The target is a Tat pathway signal sequence domain protein from Roseobacteraceae, and the sequence used may represent a single domain of it.

Target sequence: MKRRHILATAAYLCAASAAHGAEFELSLGEIGLREYYCTAQMTLANRGERPALEVSGHFLLYVGDTQVGRSKGTWFMNLAPGESVTAVFETPNAPCTEVERYAFVVGACRLDGPGFAPVADCAARITGVGPVEVVPDP

Starting design, an 81-residue minibinder: SDSELAERLYEYIRDEYMASGSGMTPEEALDLVRRFKGENPALSKDEALLGFEYFAIAAPGFFTDEEEAEIEAEIRRELGN

The target site comprised strand residues, including Glu54, Ser56, His58, Arg70, Trp75, Met77 and Val105 to Arg110, and the loop residues Lys72, Gly73 and Phe116 to Pro118. The binder faced it with helix 1, helix 3 and the loop after helix 3. All structures and outcomes here were computed, and no affinity was measured. Each candidate added binder mutations to the current lead, initially the starting design, and was compared with it.

## Candidate 1

With Y17W, Y54V and A58L, the binder underperformed in silico. Binder Tyr17 (helix 1) and Ala58 (helix 3) had rested against target Trp75, and binder Tyr54 (helix 3) against target Phe116. The variant could not be placed reliably, so its contacts are unknown. Larger side chains may have crowded the tryptophan, while valine offered less reach than tyrosine.

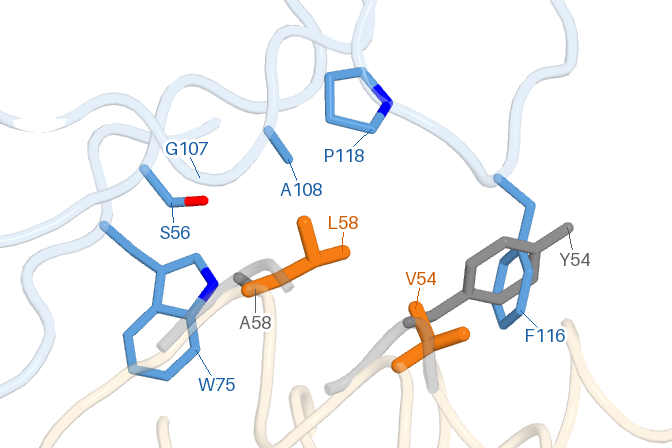
A58L and Y54V near target Trp75 and Phe116, with old side chains in gray, new ones in orange and target residues in blue. Dashes in these pictures mark polar contacts in a single prediction; the text goes by what most predictions agree on, which may be fewer bonds.

## Candidate 2

E7K, Y10E and Y54W gave a far poorer predicted binder. In helix 1, Glu7 had formed a salt bridge with target Arg110, and Tyr10 had hydrogen-bonded to target Glu54 and Trp75. Both, like binder Tyr54, had touched target Phe116. No dependable pose emerged, but replacing Tyr10 with an acid beside target Glu54 was plausibly unfavorable.

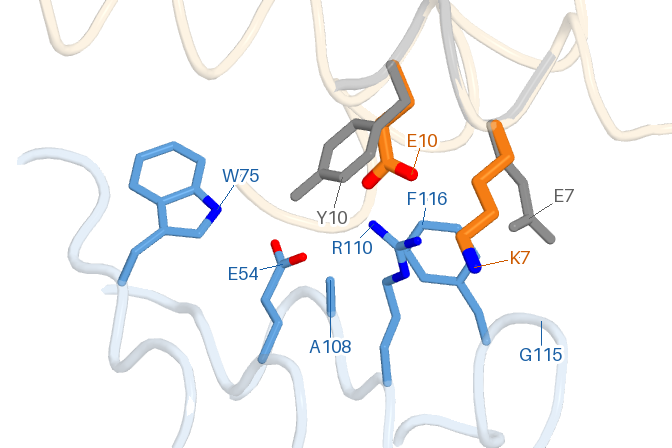
Y10E and E7K, overlaid on the lead's pose, with target Glu54, Arg110 and Phe116.

## Candidate 3

The combination S22L, F55R and G61N was predicted to bind much more weakly. The binder's loop residues Ser22 and Gly61 had only grazed target Lys72 and Arg70, whereas Phe55 in helix 3 had lain against target Trp75. The new arrangement was uncertain. Exchanging that nonpolar ring for a charge may have disturbed the packing.

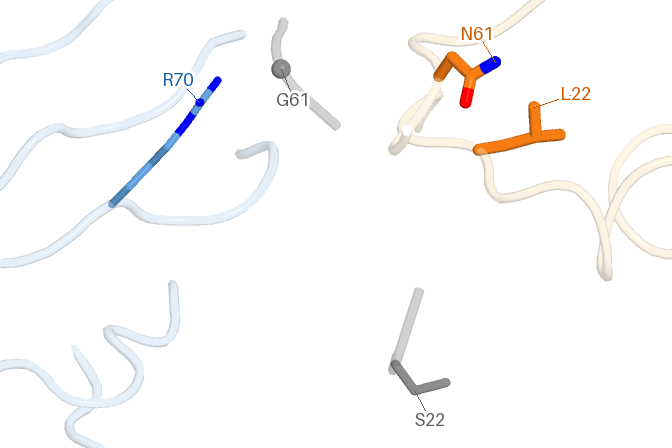
S22L and G61N, overlaid on the lead's pose, with target Arg70.

## Candidate 4

A variant carrying E7Q, R14M and A58S was markedly inferior by the score. Binder Arg14 in helix 1 had paired with target Glu54 and leaned on target Trp75, despite a like charge nearby at target Arg110. Neither methionine nor glutamine can form a salt bridge, and serine added polarity beside the tryptophan. Without a trustworthy pose, these effects could not be separated.

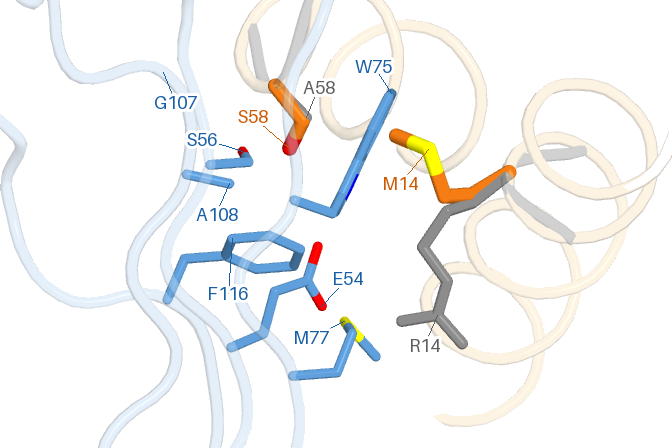
R14M and A58S, overlaid on the lead's pose, with target Glu54, Ser56 and Trp75.

## Candidate 5

E11R, Y54L and A59R were together expected to make a much weaker binder. Glu11 in helix 1 had formed a salt bridge with target Arg110, and Ala59, in the binder's loop, had met target Trp75. The binding mode was unresolved. Charge repulsion, a bulky replacement for alanine and loss of the ring facing target Phe116 were all possible causes.

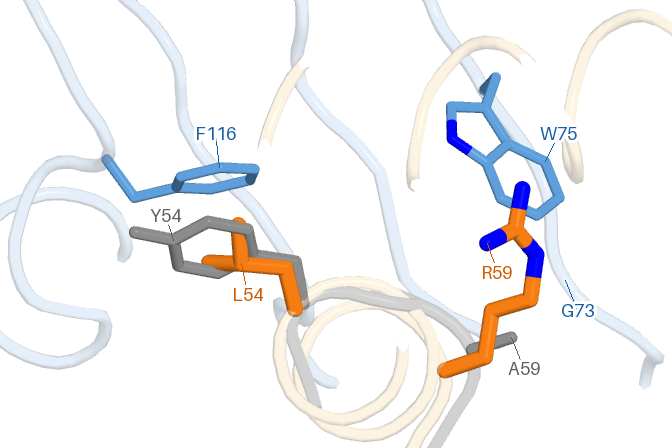
A59R and Y54L, overlaid on the lead's pose, with target Gly73, Trp75 and Phe116.

## Candidate 6

The design with E11L, R14K and Y54M underperformed by a wide margin in silico and had no well-defined pose. Leucine removed an acid facing target Arg110, and methionine an aromatic ring facing target Phe116. Lysine kept the charge opposite target Glu54 but lacks arginine's flat guanidinium group, which may have suited target Trp75.

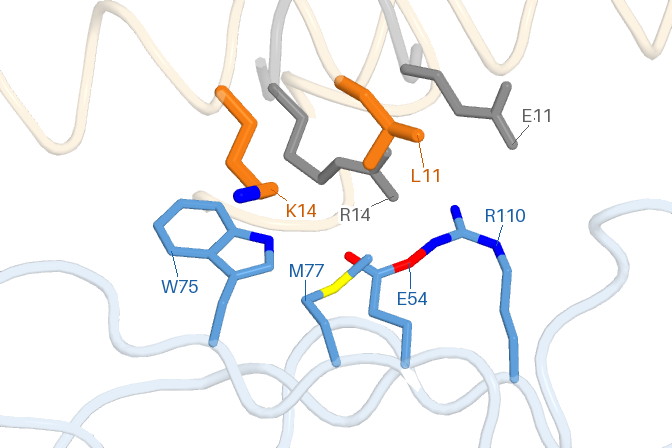
R14K and E11L with target Glu54, Trp75 and Arg110.

## Candidate 7

Predicted binding was far weaker with Y10P, P60K and G61N. Binder Pro60 had contacted target His58 and made a backbone hydrogen bond to target Arg70. Although the variant's placement was unreliable, proline at position 10 could have distorted helix 1 while removing tyrosine's hydrogen bonds. Replacing both proline and glycine may also have reshaped the binder's loop.

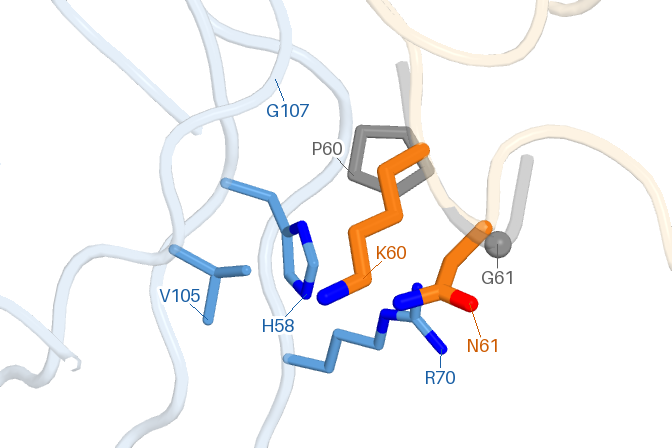
P60K and G61N, overlaid on the lead's pose, with target His58 and Arg70.

## Candidate 8

Y10L, E11W and R14K yielded a much poorer predicted binder, whose contacts could not be established. All three altered the face of helix 1 that had engaged target Glu54, Trp75 and Arg110. Leucine has no hydrogen-bonding side chain and tryptophan no negative charge, so the polar network there was probably weakened.

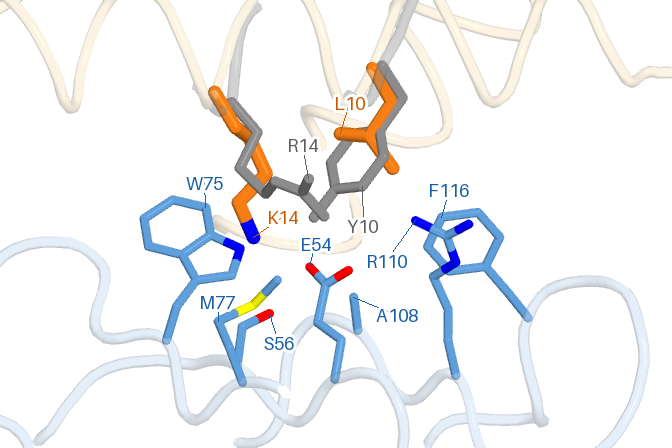
R14K and Y10L, overlaid on the lead's pose, with target Glu54, Trp75 and Arg110.

## Candidate 9

Introducing D2L, Y10W and E11K left the design far inferior by the score. Asp2, near the binder's amino terminus, had only brushed target Gly115. The pose was again uncertain. Tryptophan kept position 10 aromatic but may not have reproduced tyrosine's hydrogen bonds, and lysine brought a like charge toward target Arg110.

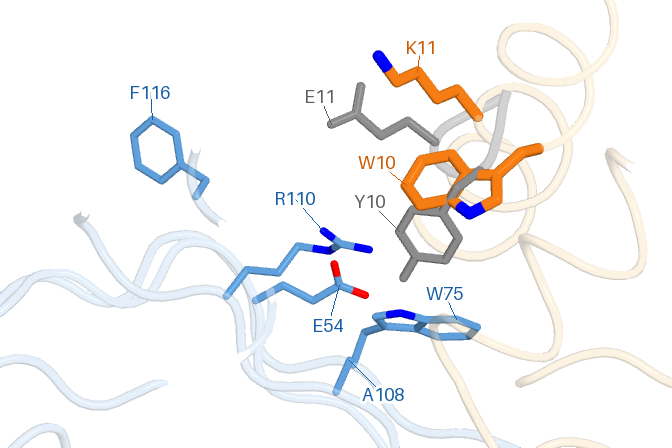
Y10W and E11K with target Glu54, Trp75, Arg110 and Phe116.

## Candidate 10

The binder bearing Y17L, Y54I and A58Y was predicted to bind much more weakly. It traded rings facing target Trp75 and Phe116 for aliphatic groups and put a large ring where a methyl group had met Trp75. A poor fit of shapes was a reasonable inference, though no credible pose was available to confirm it.

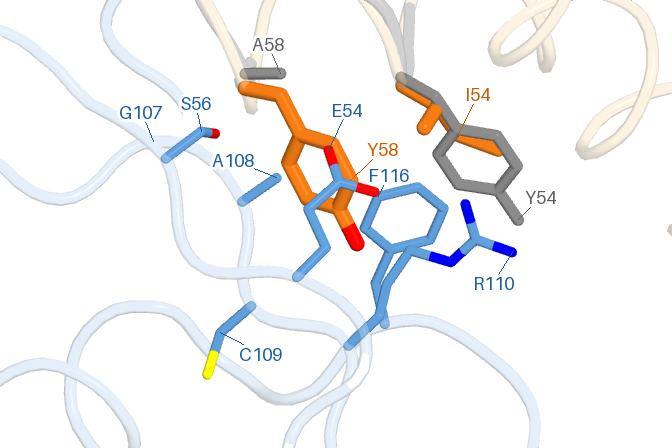
A58Y and Y54I, overlaid on the lead's pose, with target Ser56, Gly107 and Phe116.

## Candidate 11

Y10F, E11L and Y54Q produced a poorer predicted binder. Phenylalanine kept the ring of binder Tyr10 but not the hydroxyl available to target Glu54 and Trp75. The other mutations removed an acid near target Arg110 and a ring against target Phe116. With the interface undetermined, the hydroxyl's own contribution remained unknown.

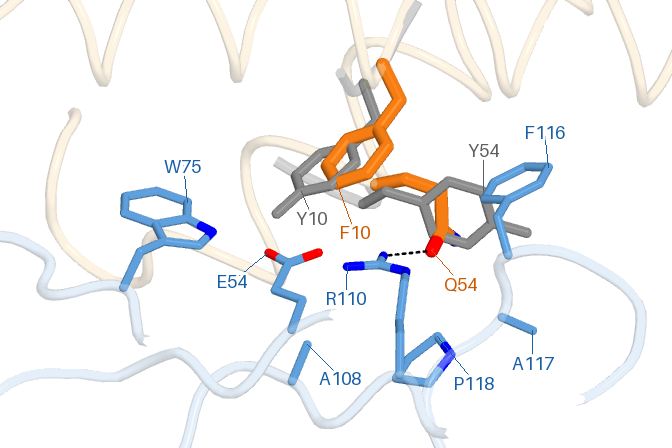
Y10F and Y54Q with target Glu54, Trp75 and Phe116.

## Candidate 12

With E7V, M18Y and Y54V, the design strongly underperformed in silico. Binder Met18 in helix 1 had lain against target Trp75, where a rigid ring might fit less readily than flexible methionine. The valines shortened two side chains that had reached target Phe116. The modelled pose was too doubtful to distinguish these explanations.

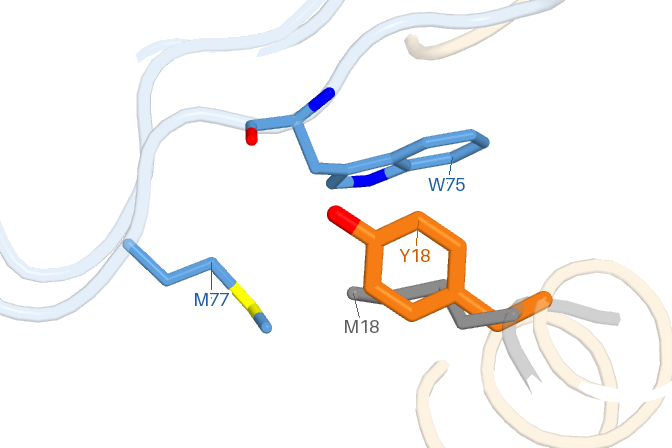
M18Y with target Trp75 and Met77.

## Candidate 13

The set E7S, Y54F and A58N was expected to be a weaker binder. Serine gave up the charge facing target Arg110, phenylalanine preserved the ring facing target Phe116, and asparagine placed a larger, polar group by target Trp75. No reliable contacts were obtained, but keeping position 54 aromatic did not suffice in this combination.

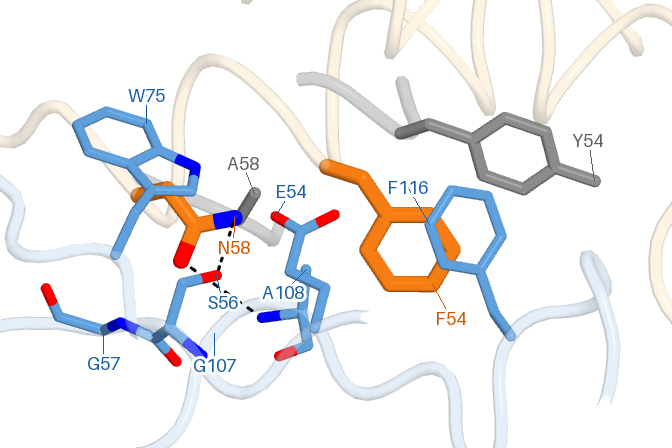
A58N and Y54F with target Ser56, Trp75 and Phe116.

## Candidate 14

E7Q, Y10L and E11F made the binder far inferior by the score, and its orientation was not settled. Both acids that had paired with target Arg110 were gone, as was the tyrosine linking target Glu54, Trp75 and Phe116. Added hydrophobicity apparently did not compensate. The starting design remained the current lead.

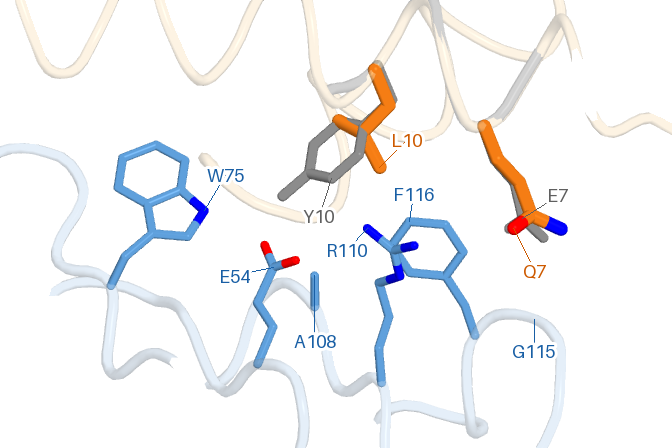
Y10L and E7Q, overlaid on the lead's pose, with target Glu54, Arg110 and Phe116.

## Candidate 15

With E7R, G51A and I57V, the binder outperformed the current lead by a wide margin in silico. Binder Arg7 still contacted target Phe116, but neither it nor Glu11 formed a salt bridge to target Arg110, and binder Pro60 lost its contact with target His58. In helix 3, Ile57 had rested on target Gly107, whereas Val57 only skimmed target Gly107, Ala108 and Pro118. Binder Ala51 had no consistent target contact, like the glycine before it.

These contacts did not explain the gain. Alanine may have stabilized helix 3, or the smaller valine may have let it seat better, but neither was tested alone. All three mutations were carried forward.

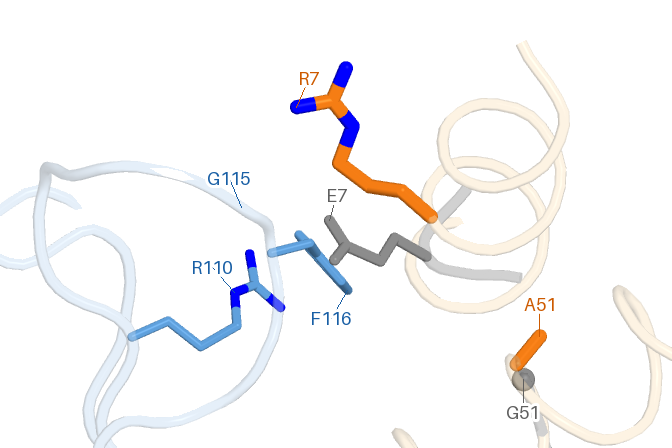
E7R and G51A with target Arg110, Gly115 and Phe116.

## Candidate 16

Adding E11D, Y17D and V57H gave a design predicted to bind more weakly. Binder Tyr17 had covered target Gly73 and Trp75 and hydrogen-bonded to the Gly73 backbone, while Asp17 made only a hydrogen bond to Trp75. Binder Tyr10 lost its own bond to that tryptophan.

There were gains too. Binder Asp11 formed a salt bridge with target Arg110, and His57 bonded to the target's Gly107 backbone and touched Pro118. Binder Tyr54 and Pro60 picked up target Ala117 and His58, respectively. The losses around Trp75 may have outweighed these, and the lead was retained.

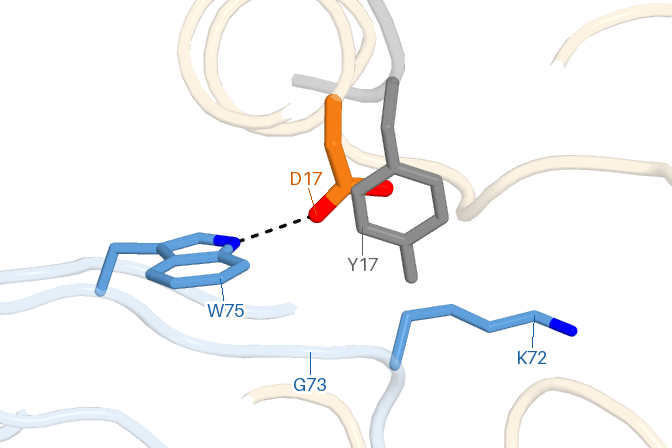
Y17D with target Lys72, Gly73 and Trp75.

## Candidate 17

R7E, S20G and F62E resulted in a better predicted binder. The restored Glu7 stayed against target Phe116, and both it and binder Glu11 formed salt bridges with target Arg110. Binder Ala6 and Leu50 also reached Phe116. In the binder's loops, Gly20 made a backbone hydrogen bond to target Lys72, which serine had scarcely touched, while Glu62 remained as marginal to target Arg70 as phenylalanine had been.

Charge complementarity and glycine's backbone freedom may both have helped. The result also suggested that Arg7 had not driven the previous gain. This candidate became the current lead.

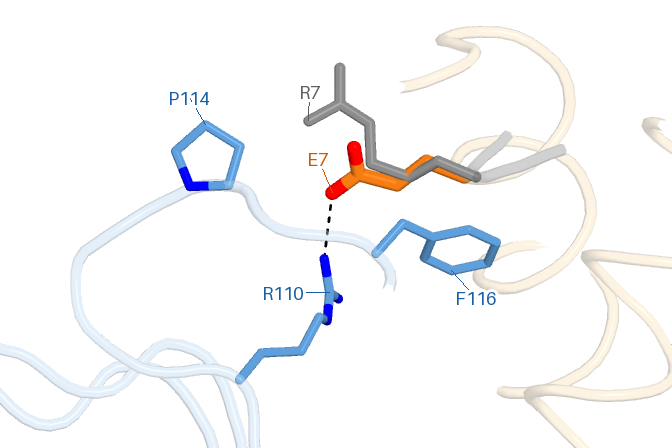
R7E with target Arg110, Pro114 and Phe116.

## Candidate 18

The variant with Y10S, A58G and P60E was expected to be a much weaker binder. Binder Ser10 made no persistent contact where tyrosine had engaged target Glu54, Trp75 and Phe116. Binder Gly58 and Glu60 kept their backbone hydrogen bonds to target Ser56 and Arg70 but lost the packing against target Trp75 and Gly107, respectively. The salt bridges of binder Glu11 and Arg14 also disappeared, suggesting that the removed side chains had helped position their neighbors. The mutations were not kept.

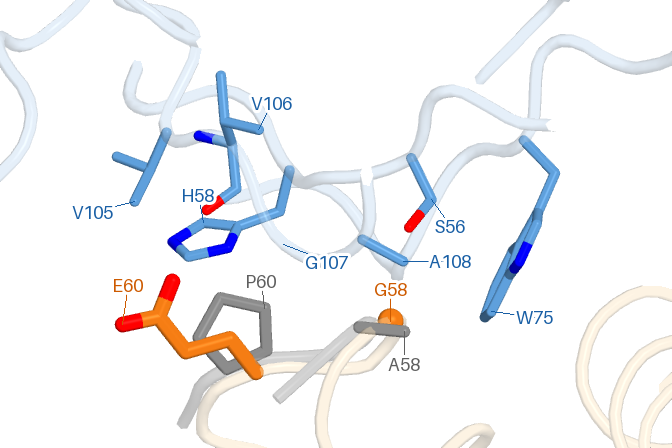
P60E and A58G with target Ser56, Trp75 and Gly107.

## Candidate 19

M18H, Y54F and E62K led to far weaker predicted binding. Binder Met18 had spanned target Trp75 and Met77, whereas His18 made only slight contact with Trp75. Binder Phe54 retained target Ala108, Arg110, Phe116 and Pro118 but lost Ala117, and Lys62 no longer approached target Arg70 consistently. Binder Tyr17 also lost its hydrogen bonds to target Lys72 and Gly73. The shorter, more polar histidine may have loosened this end of helix 1, although its effect was not isolated.

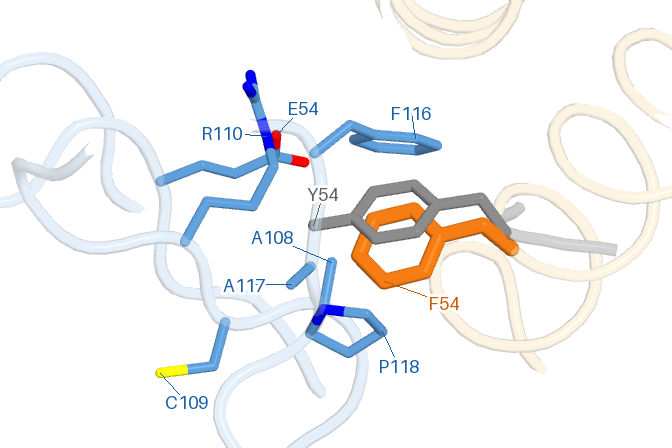
Y54F with target Ala108, Arg110, Phe116, Ala117 and Pro118.

## Final design

Candidate 17 was the best overall. It was far superior to the starting design by the score, and its interface was predicted with confidence. It differed from the start by S20G, G51A, I57V and F62E, with position 7 back to glutamate.

Final sequence: SDSELAERLYEYIRDEYMAGGSGMTPEEALDLVRRFKGENPALSKDEALLAFEYFAVAAPGEFTDEEEAEIEAEIRRELGN

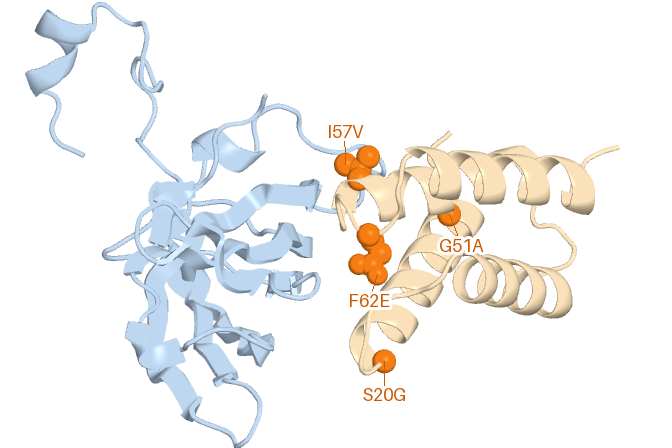
The final complex, with the target in pale blue, the binder in pale orange and side chains that differ from the start as orange spheres.

## What the target wants from a binder

The predictions favored enclosing two aromatic target residues. Target Trp75 was met by binder Tyr10, Arg14, Tyr17, Met18, Phe55, Ala58 and Ala59, and target Phe116 by binder Ala6, Glu7, Tyr10, Leu50 and Tyr54. The preferred side chains were tyrosines at 10 and 17 for combined packing and hydrogen bonding, broad aromatic surfaces at 54 and 55, flexible methionine at 18, and small alanines at 58 and 59.

They also favored binder Arg14 opposite target Glu54, and glutamates at 7 and 11 opposite target Arg110, although candidate 15 improved without the Arg110 salt bridges. Gly20 and Pro60 supplied backbone hydrogen bonds from the binder's loops, and Ala51 and Val57 accompanied the largest gain.

The predictions disfavored every tested combination that replaced binder Tyr10, Arg14, Tyr17, Met18, Tyr54 or Ala58, even conservatively. They also argued against trading packing around target Trp75 for extra polar contacts. Because mutations always came in groups, these preferences remain inferences about individual positions.